# Fitting an antibody to a Rikenellaceae protein

The target is a Rikenellaceae protein annotated as Zn-ribbon-containing and possibly RNA-binding; the sequence used may be a single domain.

Target sequence: MLMGDLLEEFFKRPYIAAKVAEGKLPDTWREIVGDRAADVTTELRLEKHILYVRIQSSVLRSELFYQREALKEEINRRSGVRLVNAVIIR

The binder is an antibody Fv, made of the variable domains of a heavy chain (HC) and a light chain (LC).

Starting design: VH: QVQLVQSGAEVKKPGASVKVSCKAFGYTSRFSSMHWVRQAPGQGLEWVGWITIAPGVTKYAQKFQGRVTMTRDTSISTAYMELSRLRSDDTAVYYCARSIHGEFSYEFGVWGQGTMVTVSS VL: DIQMTQSPSSVSASVGDRVTIACRASQDISDNLNWYQQRPGKAPQLLIYAASRLKSGVPSRFSGSGSGTDFTLTINSLQPEDFATYYCQQYDDYPLTFGGGTKLEIK

Folding the sequences together gives this model.
Amino acid sequence: MLMGDLLEEFFKRPYIAAKVAEGKLPDTWREIVGDRAADVTTELRLEKHILYVRIQSSVLRSELFYQREALKEEINRRSGVRLVNAVIIR
Amino acid sequence: QVQLVQSGAEVKKPGASVKVSCKAFGYTSRFSSMHWVRQAPGQGLEWVGWITIAPGVTKYAQKFQGRVTMTRDTSISTAYMELSRLRSDDTAVYYCARSIHGEFSYEFGVWGQGTMVTVSS
Amino acid sequence: DIQMTQSPSSVSASVGDRVTIACRASQDISDNLNWYQQRPGKAPQLLIYAASRLKSGVPSRFSGSGSGTDFTLTINSLQPEDFATYYCQQYDDYPLTFGGGTKLEIK
Repeated sequence: MLMGDLLEEFFKRPYIAAKVAEGKLPDTWREIVGDRAADVTTELRLEKHILYVRIQSSVLRSELFYQREALKEEINRRSGVRLVNAVIIR
Repeated sequence: QVQLVQSGAEVKKPGASVKVSCKAFGYTSRFSSMHWVRQAPGQGLEWVGWITIAPGVTKYAQKFQGRVTMTRDTSISTAYMELSRLRSDDTAVYYCARSIHGEFSYEFGVWGQGTMVTVSS
Repeated sequence: DIQMTQSPSSVSASVGDRVTIACRASQDISDNLNWYQQRPGKAPQLLIYAASRLKSGVPSRFSGSGSGTDFTLTINSLQPEDFATYYCQQYDDYPLTFGGGTKLEIK
């Protein structure tokens, strides 16, 4: 096994973990916010560690907005990686 | 499976303050909100406000803004509602309520038993 | 504030009857509406959420319908334990508001 192969595998591990966590994000979201809030979530898109969320309910959007930091922390905790740096609720 | 137990009835004079507690037993979620709803004798239900369990953010109905303070103590699973400068028309049963599964939702599936607050001179 | 108007304010009916209670919102609230039952001296209990979804454990004789501004709670084949006051509640915008209630009296 070449030294270059070991270095490549070492650097790929965080990337692979992040891609797996990103793929699970819809399920992670539903687990955190529950079925009703998930059912009215019309956009859930991760781009450059910013999670864009669109909620089709004024009251639920407002509650989620006030809990953005807690949502970020819980998403990252369940994902096992720092997947999200900020949550944008719209 | 979740139960909310409130503090006992209170009798207060106008101008005083009252602090009602609501202790949760059973499953709870860090994302749950605790809502407070009151009911004057012979009247309907009126939403007072809510507090999130984490991070402790509050929102109050405008008519109570400036007189109500909601807090919580997560170490004992207890939420509080304090109403100051009491008037006779604050006489009501005060309920705490929240969703069963910690969802971000406003269907109140769990209610406390109610706390009668009587304000009389 | 979103005003919730319930009608009728009271109704008398017999065991076995079908009762319909109406709730009208002052603006479009989509399906962001709940129904509660309150028996005398007790806290309210959730019956229906999201306008039409029956809470687990609630008898199937209860049903909800409507969207937008006009909503209906229907009780098929009234039972003696259905004697209570019923409230609708919107959660489309703050403040959360309730209807004035409908008192159901069983003859």

The target site is helical, with residues drawn from Ile32 to Asp39 and from Ser58 to Glu74. Binder residues always carry HC or LC, and all others belong to the target. Numbering runs sequentially along each chain, without an antibody scheme. All structures and outcomes here come from computational prediction rather than measurement.

## 1. LC Tyr91Val

The LC Tyr91Val variant shows improved predicted binding. The starting design cannot be placed reliably on the target, whereas this candidate can, with its CDR-L3 valine just grazing Val59. So faint a contact suggests that the smaller side chain helps by letting its neighbors settle. This becomes the best design so far.

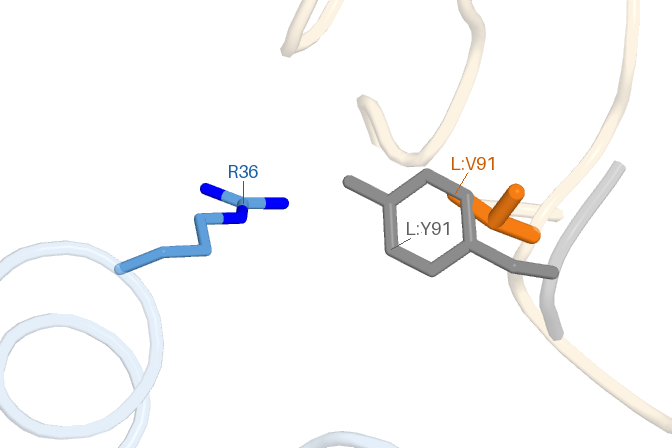
LC Tyr91Val is shown with Arg36, with the old side chain gray, the new one orange and target residues blue. In every panel, a dashed line is a polar contact in that particular model; only those that persist from model to model count as bonds in the text.

## 2. HC Arg30Tyr and LC Asp93Lys

With HC Arg30Tyr and LC Asp93Lys, predicted binding moves downward. In CDR-H1, HC Arg30 rests against Ala70 and forms salt bridges with Glu73 and Glu74, while tyrosine only brushes Ala70. In CDR-L3, lysine loses the aspartate's hydrogen bond to Ser58. Either loss may outweigh a new backbone hydrogen bond between LC Asp92 and Val59, and both mutations are dropped.

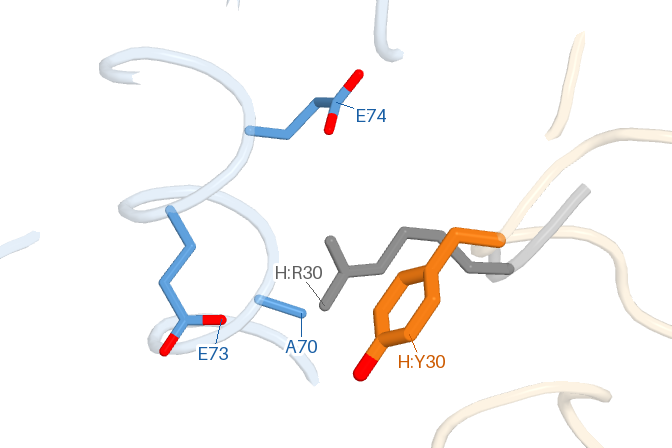
HC Arg30Tyr is shown with Ala70, Glu73 and Glu74.

## 3. HC Ser105Tyr

Relative to the best design so far, HC Ser105Tyr leaves predicted affinity about level. The CDR-H3 serine lies against Arg36. Tyrosine keeps that contact, reaches Gly34 and hydrogen-bonds to the backbone of Asp35. The extra contacts bring no evident benefit, so serine stays.

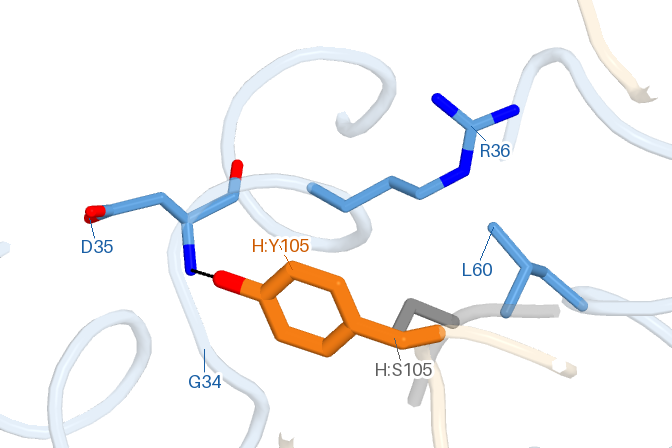
HC Ser105Tyr is shown with Gly34, Asp35, Arg36 and Leu60.

## 4. HC Thr52Tyr and LC Val91Ile

Bearing HC Thr52Tyr and LC Val91Ile, the binder is predicted to bind far less strongly. Beforehand, HC Thr52 in CDR-H2 skims Gln67 and LC Val91 skims Val59; afterward, no reliable binding arrangement emerges. Both side chains grow, so crowding is plausible, but neither can be singled out. Both mutations are discarded.

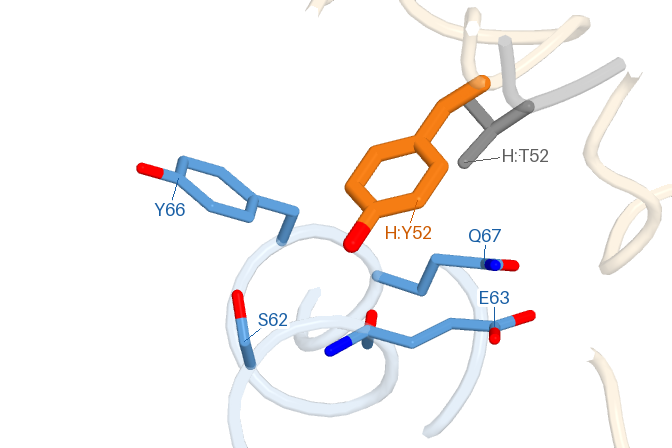
HC Thr52Tyr is shown with Ser62, Glu63, Tyr66 and Gln67.

## 5. HC Lys59Ile

Should HC Lys59Ile be adopted, the target is expected to be held more weakly. This CDR-H2 lysine lightly touches Ser62 and Tyr66, and the shorter, uncharged isoleucine reaches only Tyr66. Such marginal contacts do not explain the decline. Lysine is retained.

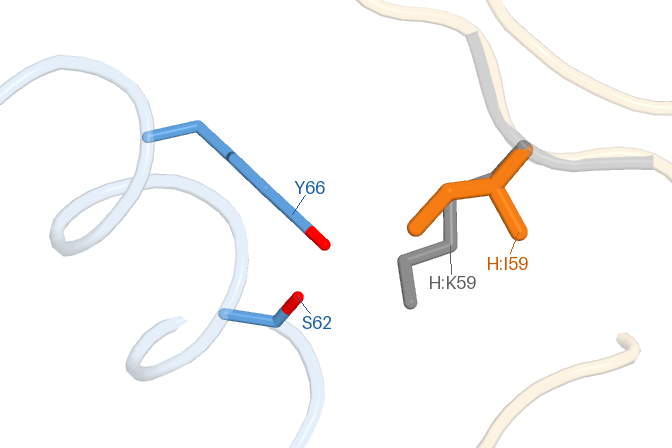
HC Lys59Ile is shown with Ser62 and Tyr66.

## 6. HC Gly102Pro

The HC Gly102Pro variant shows essentially unchanged predicted binding. Glycine grazes Ile32 and Gly34, whereas proline sits more firmly on Gly34 alone. CDR-H3 appears to tolerate a more rigid backbone here without profiting from it, and the mutation is not kept.

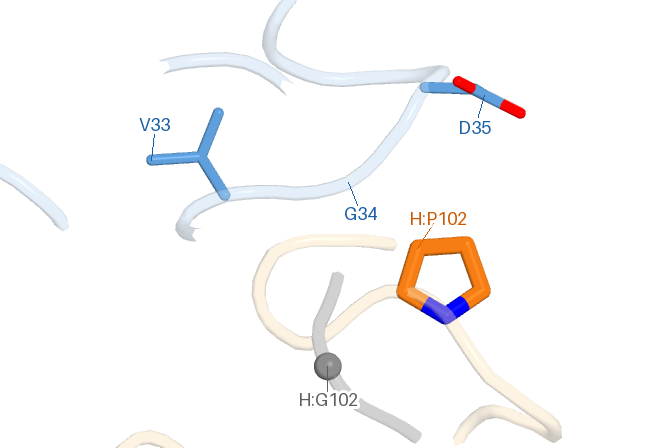
HC Gly102Pro is shown with Val33, Gly34 and Asp35, with the old binder overlaid on the new pose.

## 7. LC Asn32Phe

With LC Asn32Phe, predicted binding moves in neither direction. The CDR-L1 asparagine hydrogen-bonds to Arg36, while phenylalanine spreads over Arg36, Val40, Ser57 and Leu60. Elsewhere, LC Asp92 gains a backbone hydrogen bond with Ser58 and LC Tyr94 meets Ser62, but HC Ser33 loses its hydrogen bond to Glu63. Gains and losses seem to cancel, so asparagine remains.

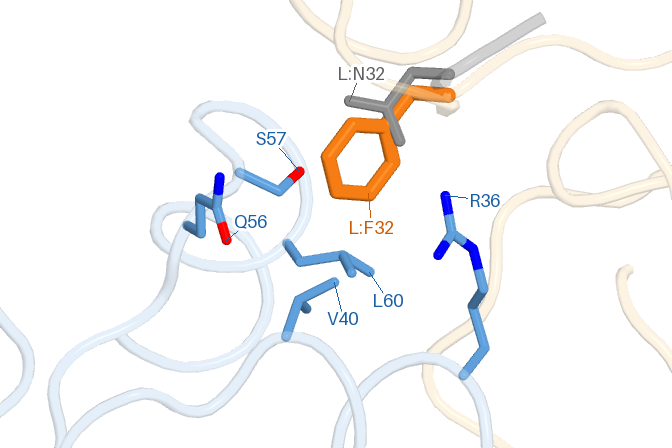
LC Asn32Phe is shown with Arg36, Val40, Gln56, Ser57 and Leu60.

## 8. HC Ala54Gly and HC Tyr106Ile

Against the best design so far, HC Ala54Gly with HC Tyr106Ile raises predicted affinity. In CDR-H2, glycine gives up a faint touch on Gln67. In CDR-H3, isoleucine preserves the tyrosine's hydrophobic contacts with Val59 and Leu60, and leans on Glu63 instead of hydrogen-bonding to it. HC Ser33 also loses its bond to Glu63.

A compact aliphatic side chain may suit this patch, or glycine may let its loop relax; the pairing cannot tell us which. Both mutations are carried forward.

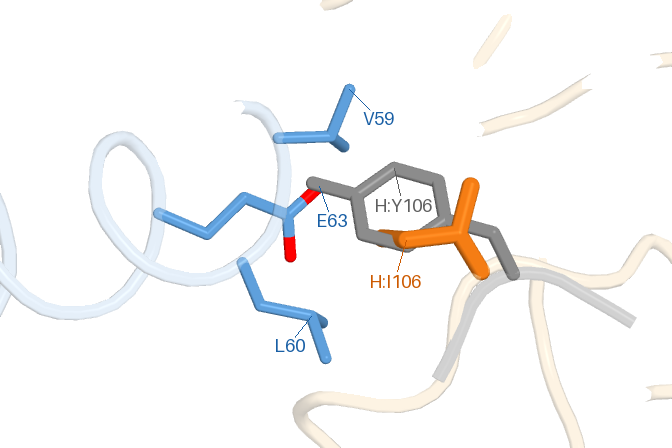
HC Tyr106Ile is shown with Val59, Leu60 and Glu63.

## 9. HC Phe31Pro and LC Tyr94Phe

Carrying HC Phe31Pro and LC Tyr94Phe, the binder is predicted to bind less strongly. HC Phe31 in CDR-H1 nestles among Ile32, Gln67, Ala70, Leu71 and Glu74. Proline keeps only Ala70, and neighboring HC Arg30 loses both Ala70 and its salt bridge with Glu73.

Either ring at LC position 94 contacts Val59, so proline is the likelier cause. Gains elsewhere, including a restored hydrogen bond from HC Ser33 to Glu63, apparently cannot compensate. Neither mutation is kept.

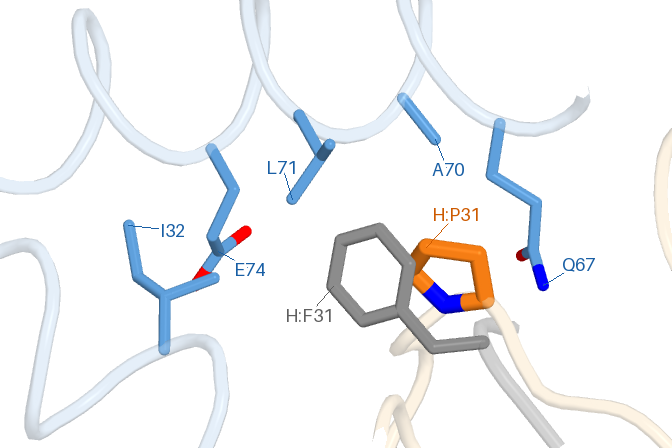
HC Phe31Pro is shown with Ile32, Gln67, Ala70, Leu71 and Glu74.

## 10. LC Asp93Ser

If LC Asp93Ser is adopted, the target is expected to be held about as tightly. Serine loses the hydrogen bond to Ser58 and merely brushes Ser58 and Val59. That bond therefore looks dispensable, which points suspicion in candidate 2 toward HC Arg30Tyr, although lysine could carry its own penalty. Aspartate stays.

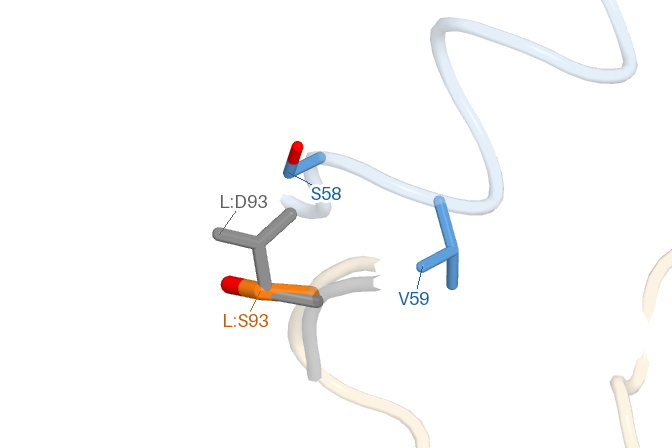
LC Asp93Ser is shown with Ser58 and Val59.

## 11. HC Gly54Ala and LC Val91Tyr

The variant with HC Gly54Ala and LC Val91Tyr shows reduced predicted binding. Both mutations restore starting residues. Alanine again grazes Gln67, and tyrosine exchanges a light touch on Val59 for a hydrogen bond to Arg36. LC Leu96 gains Val59, but HC Pro55 loses its packing with Gln67, as does HC Ile106 with Glu63. One or both larger residues may shift the fit unfavorably, so glycine and valine remain.

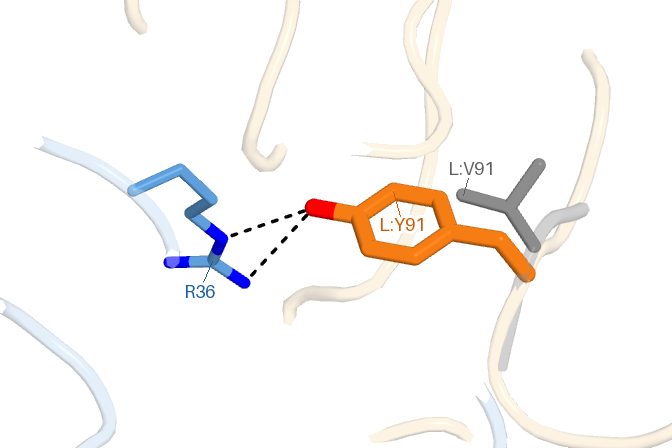
LC Val91Tyr is shown with Arg36.

## 12. HC Pro55Leu

For HC Pro55Leu, the predicted direction of binding is downward. Both residues rest against Gln67, so the contacts offer no explanation. Proline restricts the backbone and may help shape CDR-H2. It is retained.

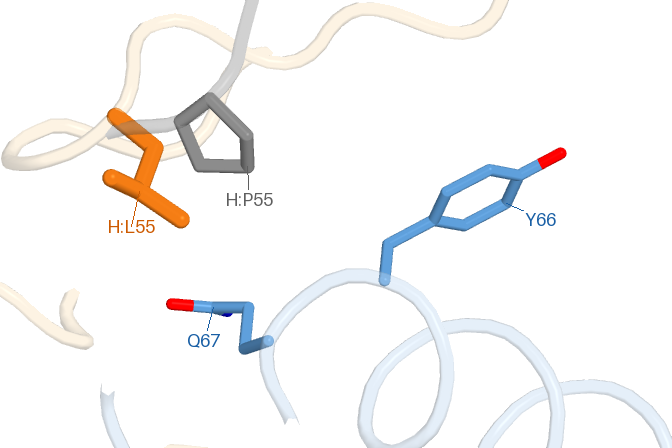
HC Pro55Leu is shown with Tyr66 and Gln67.

## 13. HC Phe104His and LC Asp92Asn

With the best design so far as the baseline, HC Phe104His plus LC Asp92Asn lowers predicted affinity. HC Phe104 in CDR-H3 fits among Val33, Glu63, Leu64, Gln67 and Leu71, while the smaller, more polar histidine keeps only Val33 and Leu64.

In CDR-L3, LC Asn92 makes a backbone hydrogen bond to Ser58, which aspartate only skimmed, and HC His35 gains a hydrogen bond to Glu63. The lost hydrophobic packing probably outweighs these additions, though the mutations are not tested separately. Both are dropped.

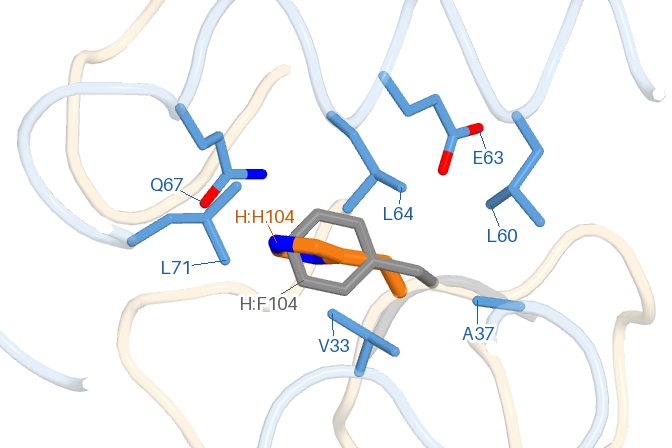
HC Phe104His is shown with Val33, Ala37, Leu60, Glu63, Leu64, Gln67 and Leu71.

## 14. HC Thr52Leu and HC Ile100Asn

Bearing HC Thr52Leu and HC Ile100Asn, the binder is predicted to bind more strongly. Where threonine hardly reaches Gln67, leucine lies against Glu63 and the ring of Tyr66, although HC Trp50 loses its contact with Glu63. HC position 100, in CDR-H3, has no consistent target contact before or after. The leucine's packing is the visible gain, but asparagine could help indirectly through the loop. Both are carried forward.

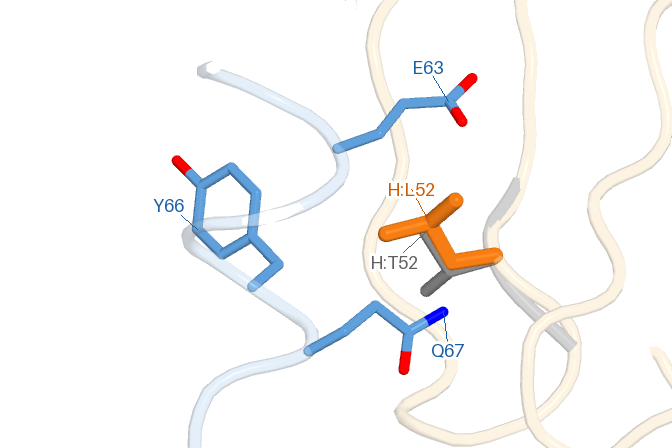
HC Thr52Leu is shown with Glu63, Tyr66 and Gln67.

## 15. HC Pro55Tyr and HC Val57Phe

Should HC Pro55Tyr and HC Val57Phe be adopted, the target is expected to be held far more weakly. Proline now only brushes Tyr66 and Gln67, whereas tyrosine covers Gln67 and Ala70 and hydrogen-bonds to the Ala70 backbone. Phenylalanine contacts Tyr66, as valine does.

Meanwhile, HC Leu52 shifts from Glu63 to Gln67, and LC Ala50 loses Arg36. Two new rings and the loss of proline may distort CDR-H2, though the contacts alone do not explain so large a fall. Both mutations are discarded.

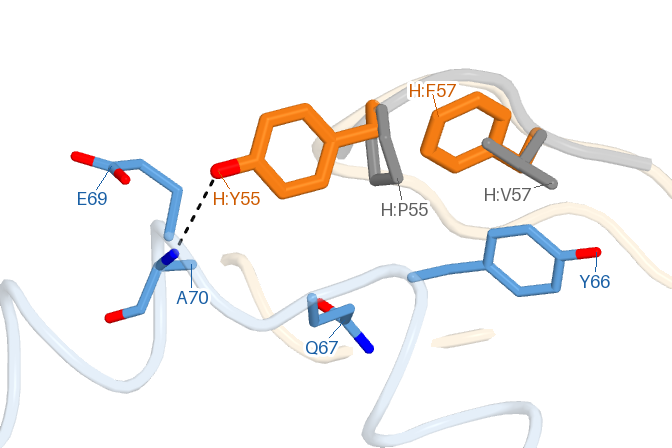
HC Pro55Tyr and HC Val57Phe are shown with Tyr66, Gln67, Glu69 and Ala70.

## 16. HC Val57Asn and LC Val91Ile

The variant with HC Val57Asn and LC Val91Ile shows roughly unchanged predicted binding. Asparagine still lies against Tyr66, and isoleucine still grazes Val59. HC Trp50 gains Glu63 and Tyr66, and LC Tyr94 hydrogen-bonds to the Val59 backbone, while LC Ala50 loses Arg36. Neither mutation is kept, but the tolerance of isoleucine here makes HC Thr52Tyr the likelier problem in candidate 4.

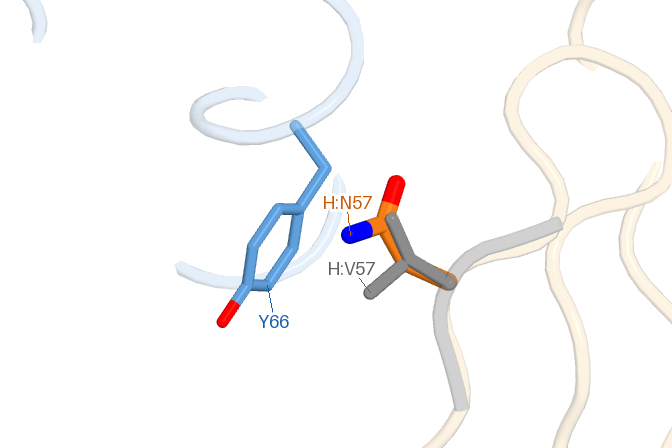
HC Val57Asn is shown with Tyr66.

## 17. HC Phe31Pro and HC Glu103Asp

With HC Phe31Pro and HC Glu103Asp, predicted binding moves sharply downward. Proline retains only Gln67 from the phenylalanine's broad footprint. HC Arg30 again loses Ala70 and Glu73, and now approaches Arg78, a like charge. In CDR-H3, aspartate swaps a faint touch on Glu63 for equally faint ones on Val33 and Gly34. The resemblance to candidate 9 suggests that proline is the main cause. Both mutations are dropped.

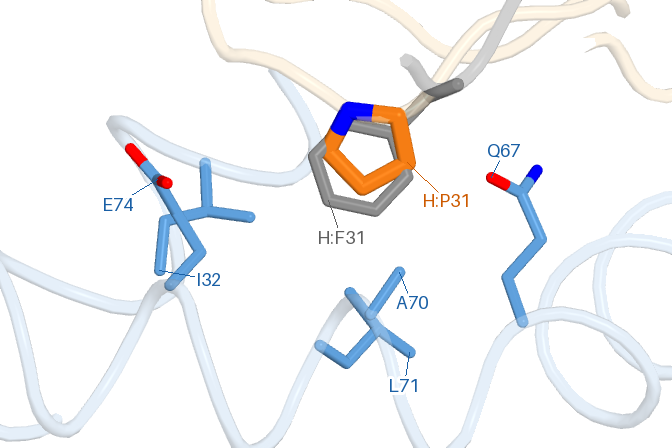
HC Phe31Pro is shown with Ile32, Gln67, Ala70, Leu71 and Glu74.

## 18. HC Phe31Ile and HC Leu52His

Compared with the best design so far, HC Phe31Ile with HC Leu52His greatly lowers predicted affinity. Isoleucine holds Gln67 and Ala70 but misses Ile32, Leu71 and Glu74, and HC Arg30 once more loses Ala70 and Glu73. Histidine keeps the leucine's partners and adds a hydrogen bond to Gln67, while HC Ser32 and HC Phe104 gain backbone hydrogen bonds.

Hydrophobicity without the ring's reach seems insufficient at HC position 31, although histidine may share the blame. Neither mutation is kept.

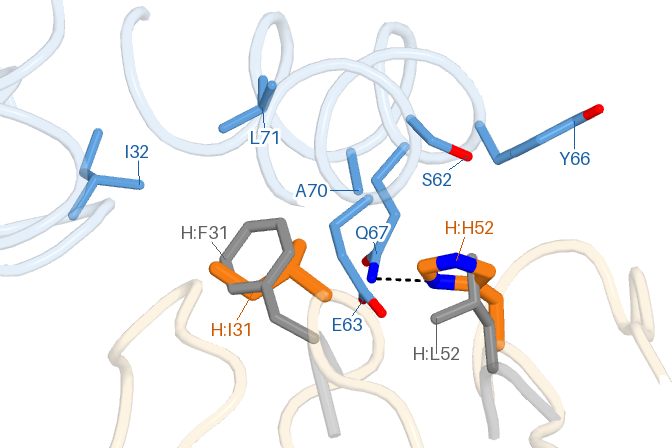
HC Phe31Ile and HC Leu52His are shown with Ile32, Ser62, Glu63, Tyr66, Gln67, Ala70 and Leu71.

## The final design

Candidate 14 is the best overall, combining HC Thr52Leu, HC Ala54Gly, HC Ile100Asn, HC Tyr106Ile and LC Tyr91Val. Its predicted binding is far better than that of the starting design, with moderate confidence in the modelled interface.

Final sequence: VH: QVQLVQSGAEVKKPGASVKVSCKAFGYTSRFSSMHWVRQAPGQGLEWVGWILIGPGVTKYAQKFQGRVTMTRDTSISTAYMELSRLRSDDTAVYYCARSNHGEFSIEFGVWGQGTMVTVSS VL: DIQMTQSPSSVSASVGDRVTIACRASQDISDNLNWYQQRPGKAPQLLIYAASRLKSGVPSRFSGSGSGTDFTLTINSLQPEDFATYYCQQVDDYPLTFGGGTKLEIK

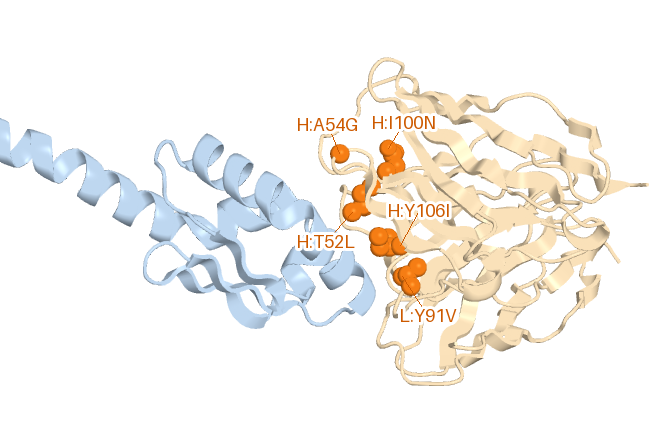
The final complex shows the target in pale blue and the binder in pale orange, with side chains that differ from the start as orange spheres.

## What this target wants

The predictions favor phenylalanine at HC positions 31 and 104, where the rings cover a hydrophobic surface formed by Ile32, Val33, Leu64 and Leu71. Beside them, they favor aliphatic side chains: HC Leu52 against Glu63 and Tyr66, and HC Ile106 against Val59 and Leu60, though each arrives with a partner mutation. They also prefer valine to tyrosine at LC position 91, and retain HC Pro55 and HC Lys59.

Complementary charges surround this core. HC Arg30 pairs with Glu73, while LC Asp31 and LC Arg53, both untested, pair with Arg36 and Asp39 respectively.

The predictions argue against shrinking either phenylalanine, removing the charge of HC Arg30, or adding bulky rings to CDR-H2. They also disfavor trading the broad packing of the two phenylalanines for extra hydrogen bonds.